Interviewer: What is the target, and where on it does the binder sit? The target is the YlxR domain-containing protein from Thermodesulfobacteriota, and the sequence here may be only one domain of it. The binder is a nanobody, a single antibody domain of 122 residues.
Target sequence: MSKQIHRPQRSCVACRRSADQDELIRYVVAPDGRLVVDYQHKLPGRGAYTCFNRECITRAVQRRAFVRSMKNAQIDVDIESLIGELRQQVEIRILNLIGMARKAGLVASGSQMVLATLKKPAEIAMVLLSSDVTQNVGSKVRQQTARACIPLIECFDKATLGRALGLSERSVMAVTKSPLAQTLNHELQRYRDVMGEF
Starting nanobody: QVQLQESGGGLVQAGGSLRLSCAASGNIARANSMGWYRQAPGKEREFVAGIANDGFTNYADSVKGRFTISRDNAKNTVYLQMNSLKPEDTAVYYCAVRYTISLYGRSSYDYWGQGTQVTVSS

Folding the sequences together gives this model.
């Protein structure tokens, strides 16, 4: 018999799968009548939910499942704008996690520091590399991560990574293994599951 | 450098099954994703199946329900179970591993095996 806090269960409006609500994407109707994504579950009002995948999101829109679930015939939403909104909110979450990792002392940033850290590869969870890294730095990092079998994720640009870390521009950072790194990896893979190509 | 070696290919009748294995020299548990591709003569290499480091799998439409990708990190091996084989599945099958991904675009695979022939007779 469980003595823990009861977790609310919700059903995906597209496929009817039941799950804890924090495993699903939440949507609410804004005061102006628009359906909006509430990825972090912070907005007030009646929520509708889908699985975190493109198929369920697409089906929910095509079959007008949000209209039925929220009893609002005025809902009219474009699949691509909904996906774009989700993408943006997941990116914000990822950038916040990068900042939290820096504050927790889990980040080495800058090319020389990261290359030095790669000499102890067992403690590294991942390396992030900006899309606008120089060819020289990028080649060295790719070579060293490949030799050490360390996951490398090309994401954001130097300015964006620097801002997330509370620093000037950064083209490369390494994240130490930790529960926070696991959460960050989960969000990065979720981003790819919905927005990226295999 | 990671080296990949496929095995388990061969000749099989339509409706039959094969299990392909891909042994890796590097630690695949840390890869961002692994996959199987195939190339028939005169055609471009095409995606068959992939598995991400969080366990998510994806399949080409032509093989959904018939093929299953899996991995055994302890043995450093990736598998492709192929059931209900059709003559159209005849191809050289390659495994691939990538440690580098991009969030915004296509990602290339870092390492490829040399391939194993699968021939499905009608």
């Amino acid at each position: 018999m469980s003595k823990q806090i009861h977790r609310p269960q919700r059903s995906c409006v597209a496929c009817r799968r039941s799950a804890d609500q924090d495993e699903l994407i939440r949507y609410v109707v804004a005061p102006d009548g628009r359906l909006v994504v509430d990825y972090q579950h912070k907005l007030p009002g009646r929520g509708a939910y889908t699985c975190f995948n493109r198929e369920c999101i697409t089906r929910a829109v095509q079959r007008r499942a949000f209209v039925r679930s929220m009893k609002n015939a005025q809902i009219d939403v474009d699949i691509e704008s909904l996906i774009g909104e989700l993408r943006q909110q997941v990116e914000i979450r990822i950038l916040n996690l990068i900042g939290m990792a820096r504050k927790a002392g889990l980040v080495a940033s800058g090319s020389q520091m990261v290359l030095a850290t790669l000499k102890k590869p067992a403690e590294i969870a991942m390396v992030l590399l900006s899309s606008d890294v120089t060819q020289n730095v990028g080649s060295k990092v790719r070579q060293q991560t490949a030799r050490a079998c360390i996951p490398l994720i090309e994401c954001f640009d130097k300015a964006t990574l620097g801002r997330a870390l509370g620093l000037s521009e950064r083209s490369v950072m390494a994240v130490t293994k930790s529960p926070l790194a696991q959460t960050l990896n989960h969000e990065l893979q979720r981003y790819r599951d919905v927005m990226g190509e295999f | 450098q990671v080296q990949l070696q496929e095995s388990g290919g061969g000749l099989v009748q339509a409706g039959g099954s094969l299990r392909l294995s891909c042994a890796a020299s590097g630690n695949i548990a840390r890869a961002n994703s692994m996959g199987w591709y195939r190339q028939a003569p005169g055609k471009e290499r095409e995606f068959v199946a992939g598995i991400a480091n969080d366990g998510f799998t994806n399949y080409a439409d032509s093989v959904k329900g018939r093929f299953t990708i899996s991995r055994d990190n302890a043995k450093n091996t990736v598998y492709l179970q192929m059931n209900s084989l059709k003559p159209e599945d005849t191809a050289v099958y390659y495994c691939a591993v990538r440690y580098t991904i991009s969030l915004y675009g296509r990602s290339s695979y870092d390492y490829w095996g040399q391939g194993t022939q699968v021939t499905v007779s009608s």

Designer: The site centers on a short target strand, Leu152 to Cys155. Beside it lie a helix carrying Gln189, Tyr191, Arg192 and Asp193, loops around Pro121, Ile124 and Cys149 to Pro151, and the tail end at Glu197 and Phe198. In the starting model, the nanobody's third loop (CDR3) lies along the strand, with Tyr99, Ile101 and Leu103 pairing with it backbone to backbone. CDR1 reaches the loops through Arg30, and CDR2 faces the helix and tail. Both chains are numbered sequentially from their first residue. All the structures here are modelled, and every change in binding is a computed estimate, not a measurement.

Interviewer: The first round pairs two mutations, aspartate 54 to leucine in CDR2 and arginine 98 to glutamine in CDR3. What do the old residues do?

Designer: The binder's Asp54 packs against target Gln189 and sits near Asp193, a like charge. Its Arg98 is close to target Arg192, again like near like. Against the starting template, predicted affinity is lower, so neither mutation is kept. The model gives no dependable placement for either new side chain. Both mutations remove a like-charge pairing, yet that brings no predicted gain, and the contacts don't say why.

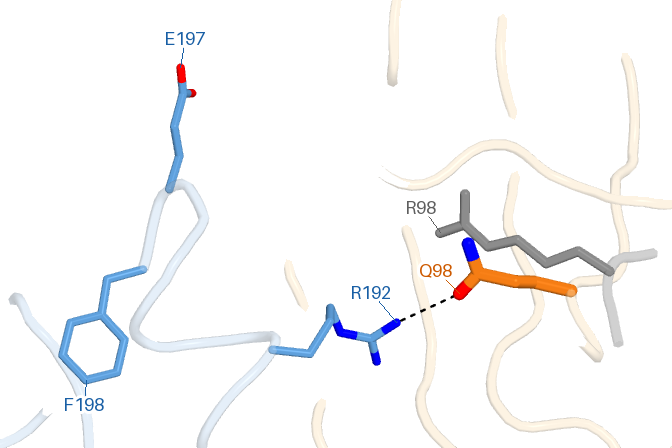
Close-up of arginine 98 to glutamine, with the old side chain in gray, the new one in orange, and target residues Arg192, Glu197 and Phe198 in blue. Only one of the repeated predictions is pictured each time, with dashes for its possible hydrogen bonds; the discussion ignores those that don't recur across predictions.

Interviewer: Next, asparagine 58 to tyrosine, alone, in CDR2. What does the asparagine contribute?

Designer: Only packing against target Phe198, near the end of the chain. With tyrosine there, the design is more likely to bind, by the model, and it becomes the new template. Tyr58 still packs on Phe198, and it adds packing and a hydrogen bond to target Asp193. The likely reason is that a large aromatic side chain with a polar hydroxyl suits a spot where a greasy residue and an acid sit together. The gain outweighs some losses elsewhere, including the binder's hydrogen bonds from Asn53 to Gln189 and from Tyr104 to Glu91.

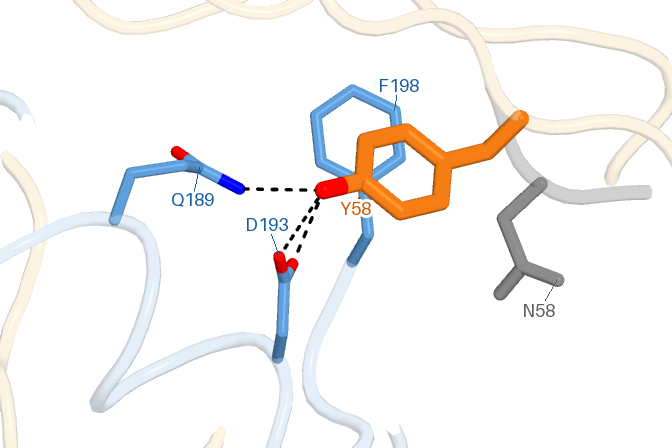
Close-up of asparagine 58 to tyrosine, with target residues Gln189, Asp193 and Phe198.

Interviewer: The following round returns tyrosine 58 to asparagine and also takes tyrosine 104 to arginine. What is at stake?

Designer: Tyr58 has the contacts just described. Tyr104, in CDR3, packs on target Cys155 and Phe156 and hydrogen-bonds to the backbone of Phe156. Predicted affinity falls far below the template's, and the template stands. Asn58 now has no lasting contact with the target, while Arg104 only grazes Glu154 and Tyr191. Round two already suggests that asparagine is the poorer choice at 58. Arginine probably also gives up aromatic packing at 104, but this pair can't show how much each mutation costs.

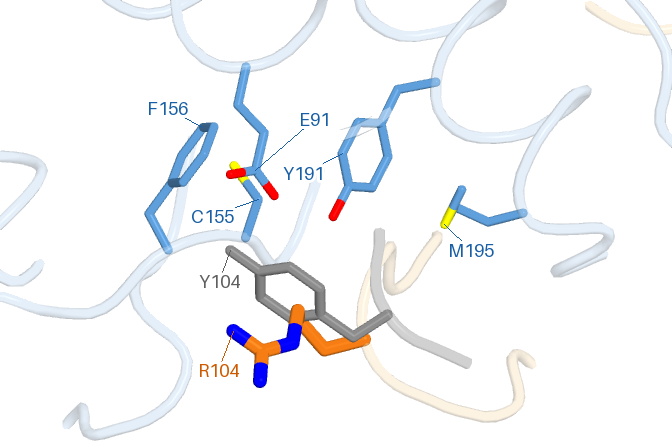
Close-up of tyrosine 104 to arginine, with target residues Glu91, Cys155, Phe156, Tyr191 and Met195.

Interviewer: Then methionine 34 to valine, in CDR1. Does the methionine meet the target?

Designer: Scarcely: it skims Phe198. Predicted affinity is about the same, so the template doesn't change. Val34 makes no lasting contact, and the binder's Asn32 picks up a hydrogen bond to target Gln189. One greasy side chain replaces another where little touches the target, which probably explains the flat result.

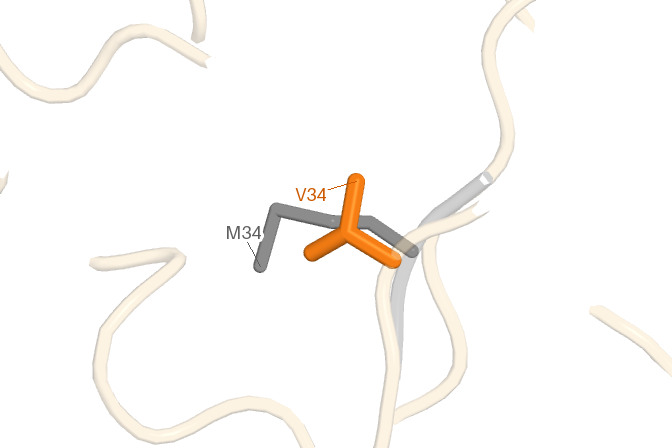
Close-up of methionine 34 to valine, where no target residue is close enough to be drawn.

Interviewer: What about glycine 105 to asparagine, late in CDR3?

Designer: Gly105 has only a glancing contact with target Glu197. The model sees no real difference in binding, and the mutation is not carried forward. Asn105 grazes Glu197 just as the glycine did, and Asn32 again gains a hydrogen bond to Gln189. The position seems to lie at the rim of the interface, where a modest polar side chain changes little.

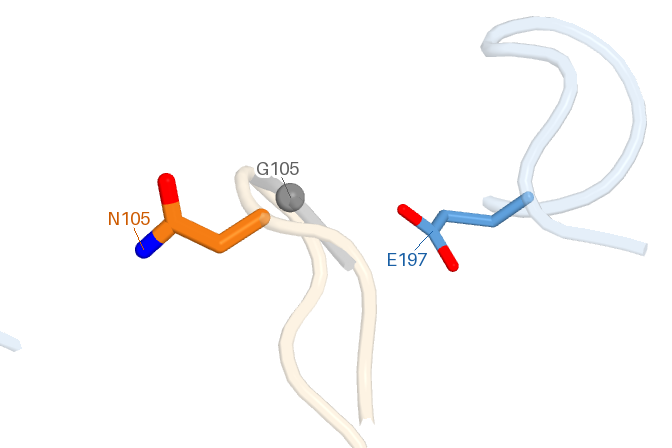
Close-up of glycine 105 to asparagine, with target residue Glu197.

Interviewer: Serine 102 to glycine is also a small change in CDR3. What does the serine touch?

Designer: It brushes target Glu154 and Arg192, no more. Even so, predicted affinity is far lower, and the template keeps its serine. The model no longer places this residue with any confidence. The serine's light contacts don't account for so large a drop. One possibility is that glycine, the most flexible residue, loosens a loop that has to lie along the target strand.

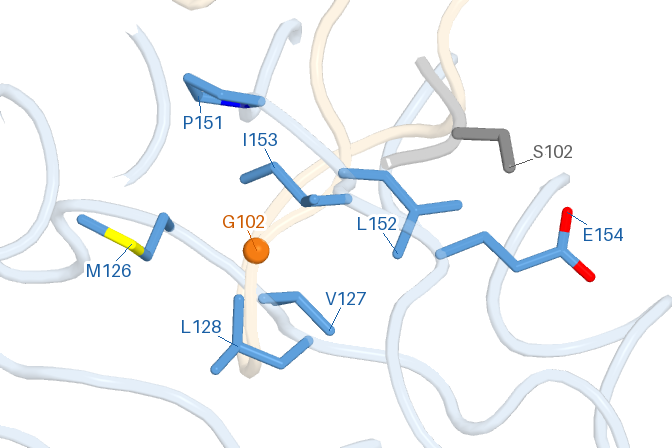
Close-up of serine 102 to glycine, with the variant laid onto the earlier design's pose and target residues Met126, Val127, Leu128, Pro151, Leu152, Ile153 and Glu154.

Interviewer: Now a pair: methionine 34 to glutamate and tyrosine 99 to leucine.

Designer: Met34 still only skims Phe198. Tyr99, in CDR3, does more: it packs on target Cys149 and shares a backbone-to-backbone hydrogen bond with Leu152. By the model, this variant is far less likely to bind, and both mutations are dropped. Neither new residue has a trustworthy position. Valine at 34 is tolerated, so the trouble may be glutamate's charge, leucine's missing aromatic ring, or both; the pair can't be separated.

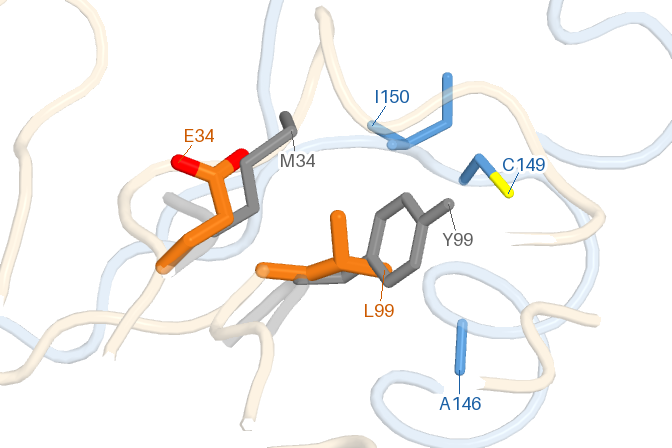
Close-up of tyrosine 99 to leucine and methionine 34 to glutamate, with target residues Ala146, Cys149 and Ile150.

Interviewer: Arginine 98 to glutamine comes back, this time with threonine 100 to glycine. What are the old contacts?

Designer: Arg98 still sits near target Arg192, and Thr100 packs on Leu152. Predicted affinity drops a long way, and the template is unchanged. Neither Gln98 nor Gly100 is placed confidently. Glycine has no side chain to pack on Leu152 and may add slack to the loop, but the share due to each mutation is unknown. Glutamine at 98 has now appeared in two losing pairs and never alone.

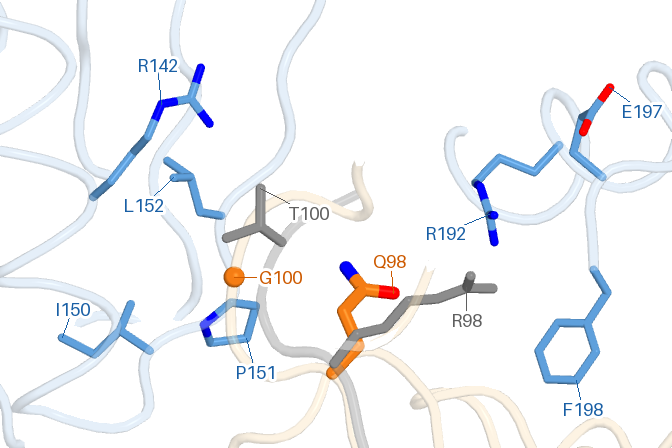
Close-up of arginine 98 to glutamine and threonine 100 to glycine, with the variant laid onto the earlier design's pose and target residues Arg142, Ile150, Pro151, Leu152, Arg192, Glu197 and Phe198.

Interviewer: The next pair is arginine 30 to tyrosine, in CDR1, and tyrosine 99 to phenylalanine.

Designer: Arg30 hydrogen-bonds to the backbone of target Ile124 and Cys149 and packs on Pro151, despite having the like charge of Lys177 nearby. Tyr99 has its packing on Cys149 and its backbone pairing with Leu152. The pair comes out with lower predicted affinity, and the template holds. Phe99 keeps both of the old contacts, whereas Tyr30 keeps only the packing on Pro151. The lost hydrogen bonds at 30 are therefore the more visible change, though the pairing leaves that unproven.

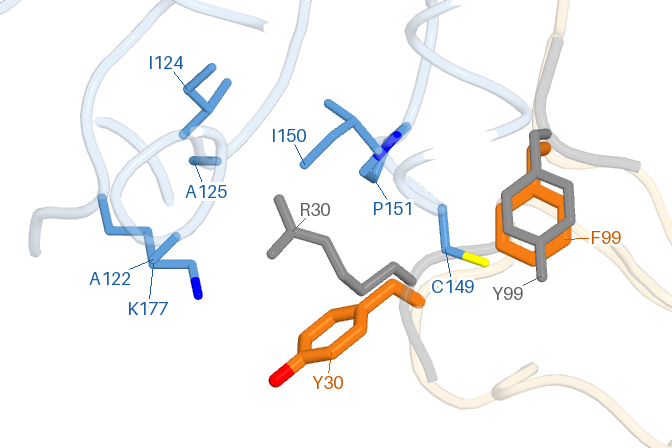
Close-up of arginine 30 to tyrosine and tyrosine 99 to phenylalanine, with target residues Ala122, Ile124, Ala125, Cys149, Ile150, Pro151 and Lys177.

Interviewer: Asparagine 53 to glycine and tyrosine 104 to phenylalanine are next. What do they replace?

Designer: In the template, Asn53 hydrogen-bonds to target Asn185, and Tyr104 packs on Cys155 and Phe156 while bonding to the backbone of Phe156. This variant is less likely to bind, by the model, and isn't adopted. Gly53 holds no lasting contact. Phe104 still packs well, now on Ser131 and Glu154 too, but without a hydroxyl it can't make the old hydrogen bond. Each mutation gives up a polar contact, and either loss could matter.

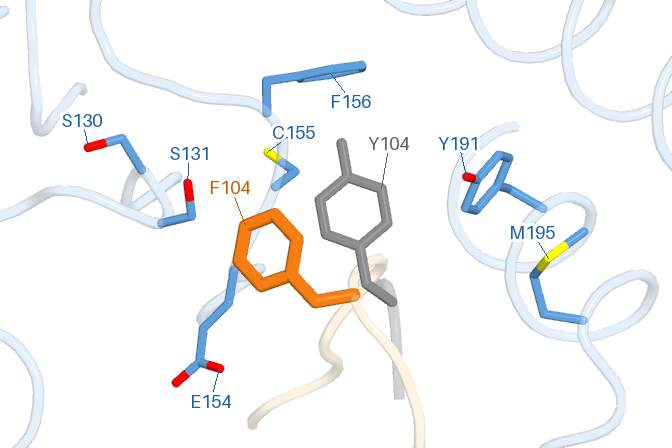
Close-up of tyrosine 104 to phenylalanine, with target residues Ser130, Ser131, Glu154, Cys155, Phe156, Tyr191 and Met195.

Interviewer: Arginine 30 to alanine tests that position by itself. What happens?

Designer: The arginine has the same contacts as before: hydrogen bonds to the backbone of Ile124 and Cys149, packing on Pro151, and Lys177 close by. Predicted affinity is lower with alanine, so Arg30 stays. Ala30 still packs on Pro151 but makes no hydrogen bonds. Because this is a single mutation, the drop belongs to position 30, and the missing hydrogen bonds are its likeliest source. Moving a positive charge away from Lys177 evidently doesn't make up for them.

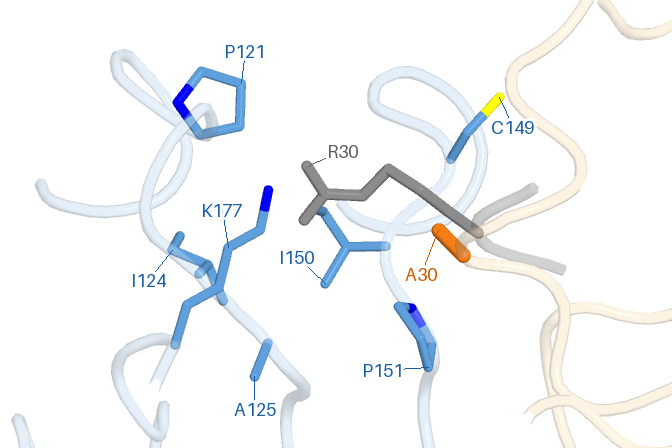
Close-up of arginine 30 to alanine, with target residues Pro121, Ile124, Ala125, Cys149, Ile150, Pro151 and Lys177.

Interviewer: What about arginine 30 to isoleucine together with serine 102 to threonine?

Designer: Arg30's contacts are the ones alanine just disrupted, and Ser102 still only brushes Glu154 and Arg192. The pair is predicted to bind far more weakly than the template, and neither mutation is kept. The model can't settle on a position for either residue. Isoleucine can't form arginine's side-chain hydrogen bonds, which fits a loss at 30, but the contribution of threonine 102 stays open.

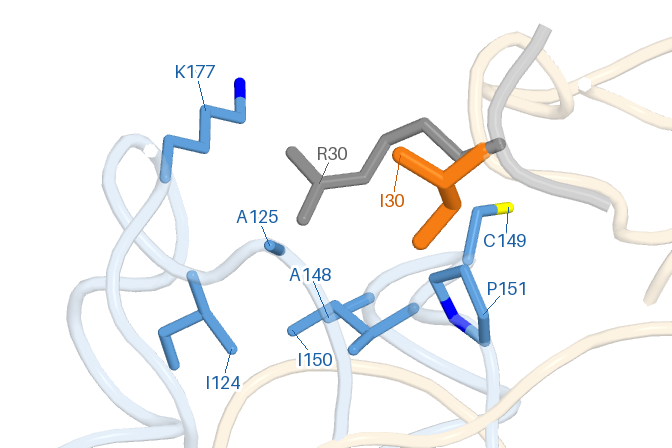
Close-up of arginine 30 to isoleucine, with the variant laid onto the earlier design's pose and target residues Ile124, Ala125, Ala148, Cys149, Ile150, Pro151 and Lys177.

Interviewer: Leucine 103 to tryptophan puts a much bigger side chain in CDR3. What surrounds the leucine?

Designer: A lot of the target: it packs on Ile153, Cys155, Leu188, Tyr191 and Arg192, and its backbone pairs with that of Glu154. Predicted affinity is far lower with tryptophan, and the leucine remains. No reliable pose emerges for Trp103. Size is the simplest explanation, since a side chain so closely surrounded probably leaves no room for a bulky double ring.

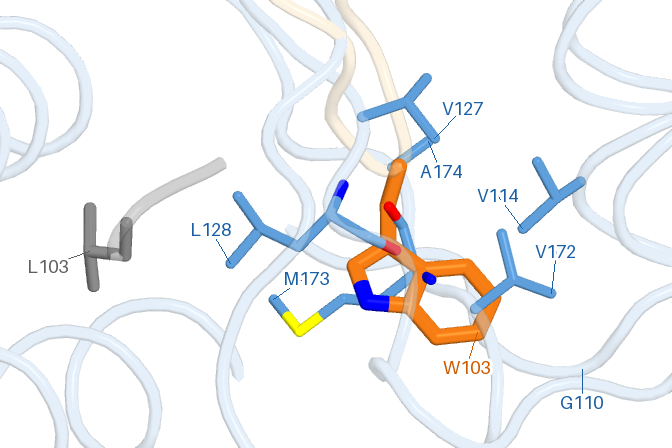
Close-up of leucine 103 to tryptophan, with the variant laid onto the earlier design's pose and target residues Gly110, Val114, Val127, Leu128, Val172, Met173 and Ala174.

Interviewer: Serine 33 to tyrosine goes in with aspartate 54 to histidine. What do those two residues touch?

Designer: Ser33, in CDR1, packs on target Phe198, and Asp54 packs on Gln189. The model puts the pair's affinity below the template's, so both are set aside. Oddly, Tyr33 and His54 pack on the same target residues as their predecessors, and the binder's Arg106 even gains a salt bridge with Glu197. The listed contacts don't explain the loss.

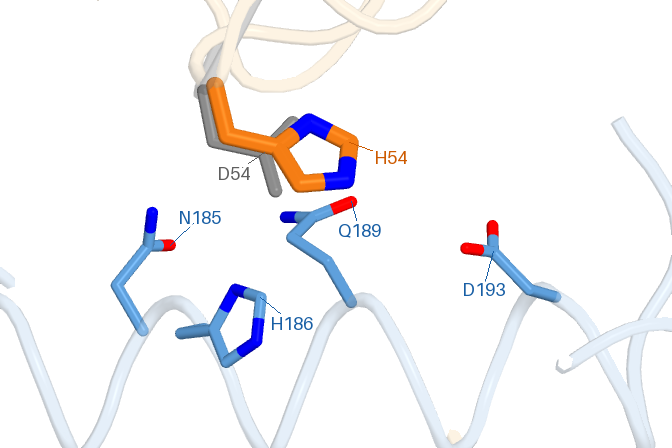
Close-up of aspartate 54 to histidine, with target residues Asn185, His186, Gln189 and Asp193.

Interviewer: Position 54 changes again, aspartate to glycine, alongside serine 102 to lysine.

Designer: The old contacts are Asp54 packing on Gln189 and Ser102 brushing Glu154 and Arg192. Here predicted affinity is higher, and the variant becomes the template, carrying both mutations along with Tyr58. Lys102 packs on target Glu154, and its backbone hydrogen-bonds to Arg192. Gly54 merely grazes Asn185, while neighboring Asn53 packs on Asn185 and Phe56 on Gln189. A positive lysine beside a negative glutamate is a plausible source of the gain, but glycine 54 may share the credit.

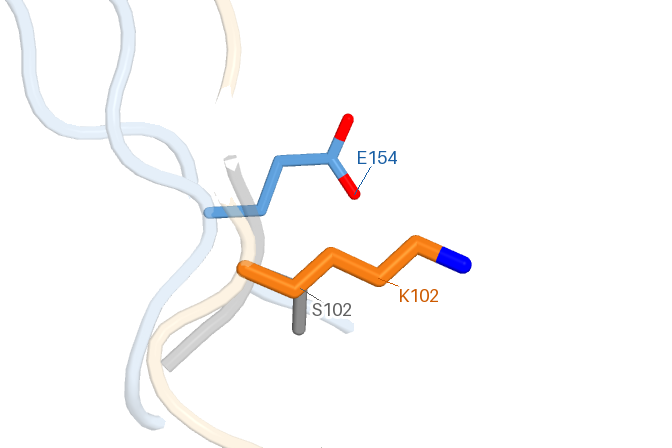
Close-up of serine 102 to lysine, with target residue Glu154.

Interviewer: On that template, tyrosine 58 goes back to asparagine, and arginine 106 becomes serine. What does each old residue hold?

Designer: Tyr58 now hydrogen-bonds to both Gln189 and Asp193 and packs on Asp193 and Phe198. Arg106, in CDR3, only skims Glu197. This version is less likely to bind, by the model, and the template keeps Tyr58 and Arg106. Asn58 holds on to Phe198 alone, while Ser106 skims Glu197 much as the arginine did. The contacts point to the lost tyrosine, in line with round two, though serine 106 isn't tested alone.

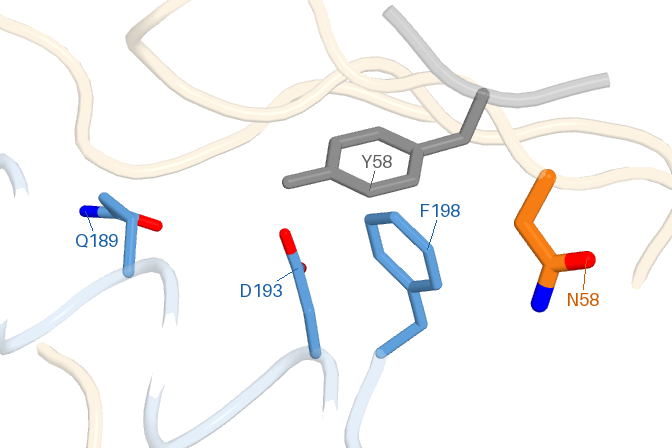
Close-up of tyrosine 58 to asparagine, with target residues Gln189, Asp193 and Phe198.

Interviewer: And glycine 26 to leucine with serine 108 to glutamate?

Designer: Gly26, in CDR1, just grazes target Cys149, and Ser108, in CDR3, has no lasting contact. Predicted affinity barely moves, and the template is kept as it is. Leu26 grazes Cys149 as well, and Glu108 stays clear of the target. Both positions look peripheral, which probably explains the small effect.

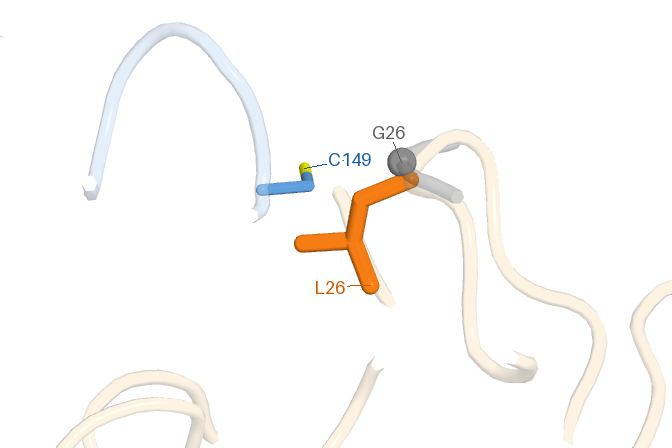
Close-up of glycine 26 to leucine, with target residue Cys149.

Interviewer: So which design stands as the overall best?

Designer: The one with asparagine 58 to tyrosine, aspartate 54 to glycine and serine 102 to lysine. Its predicted affinity is far higher than the starting design's, and the model is moderately confident of its interface. Whether it binds in reality is unknown.
Final nanobody: QVQLQESGGGLVQAGGSLRLSCAASGNIARANSMGWYRQAPGKEREFVAGIANGGFTYYADSVKGRFTISRDNAKNTVYLQMNSLKPEDTAVYYCAVRYTIKLYGRSSYDYWGQGTQVTVSS

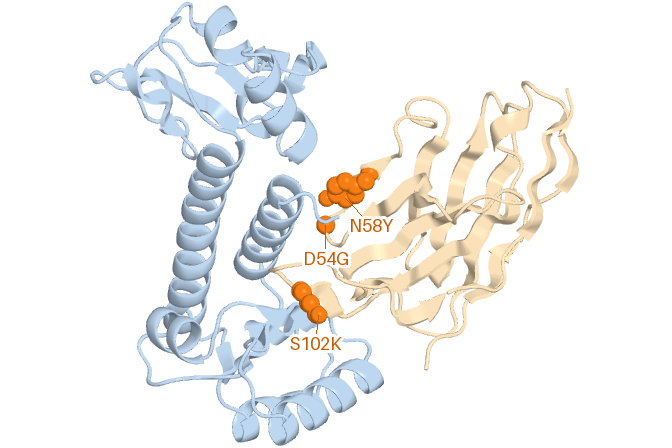
The whole final complex, with the target in pale blue, the binder in pale orange, and the side chains that differ from the start as orange spheres.

Interviewer: What, then, does this target want from a binder?

Designer: The predictions favor a CDR3 that runs along the target strand, with Tyr99, Ile101 and Leu103 pairing to its backbone. Position 103 calls for a greasy side chain of leucine's size; tryptophan alone is predicted to be very costly. Position 102 does badly with glycine alone, and lysine, near Glu154, appears in a winning pair. At 104, tyrosine combines aromatic packing with hydrogen bonding, and both replacements sit in losing pairs.

Around that core, position 58 wants a tyrosine to reach Asp193 and Phe198, the best-supported gain here. Position 30 wants an arginine that can hydrogen-bond to the backbone of the target's loops, since alanine alone is predicted to weaken binding.

Some lessons are looser. Arg98 and Thr100 look worth keeping, but their replacements were only tried in pairs. At 54, glycine belongs to a winning pair, while leucine and histidine belong to losing ones. The predictions advise against adding bulk at 103, glycine at 102, or trading away Arg30 just to escape a nearby like charge. Valine at 34 and asparagine at 105 look neutral, so those positions offer freedom more than affinity.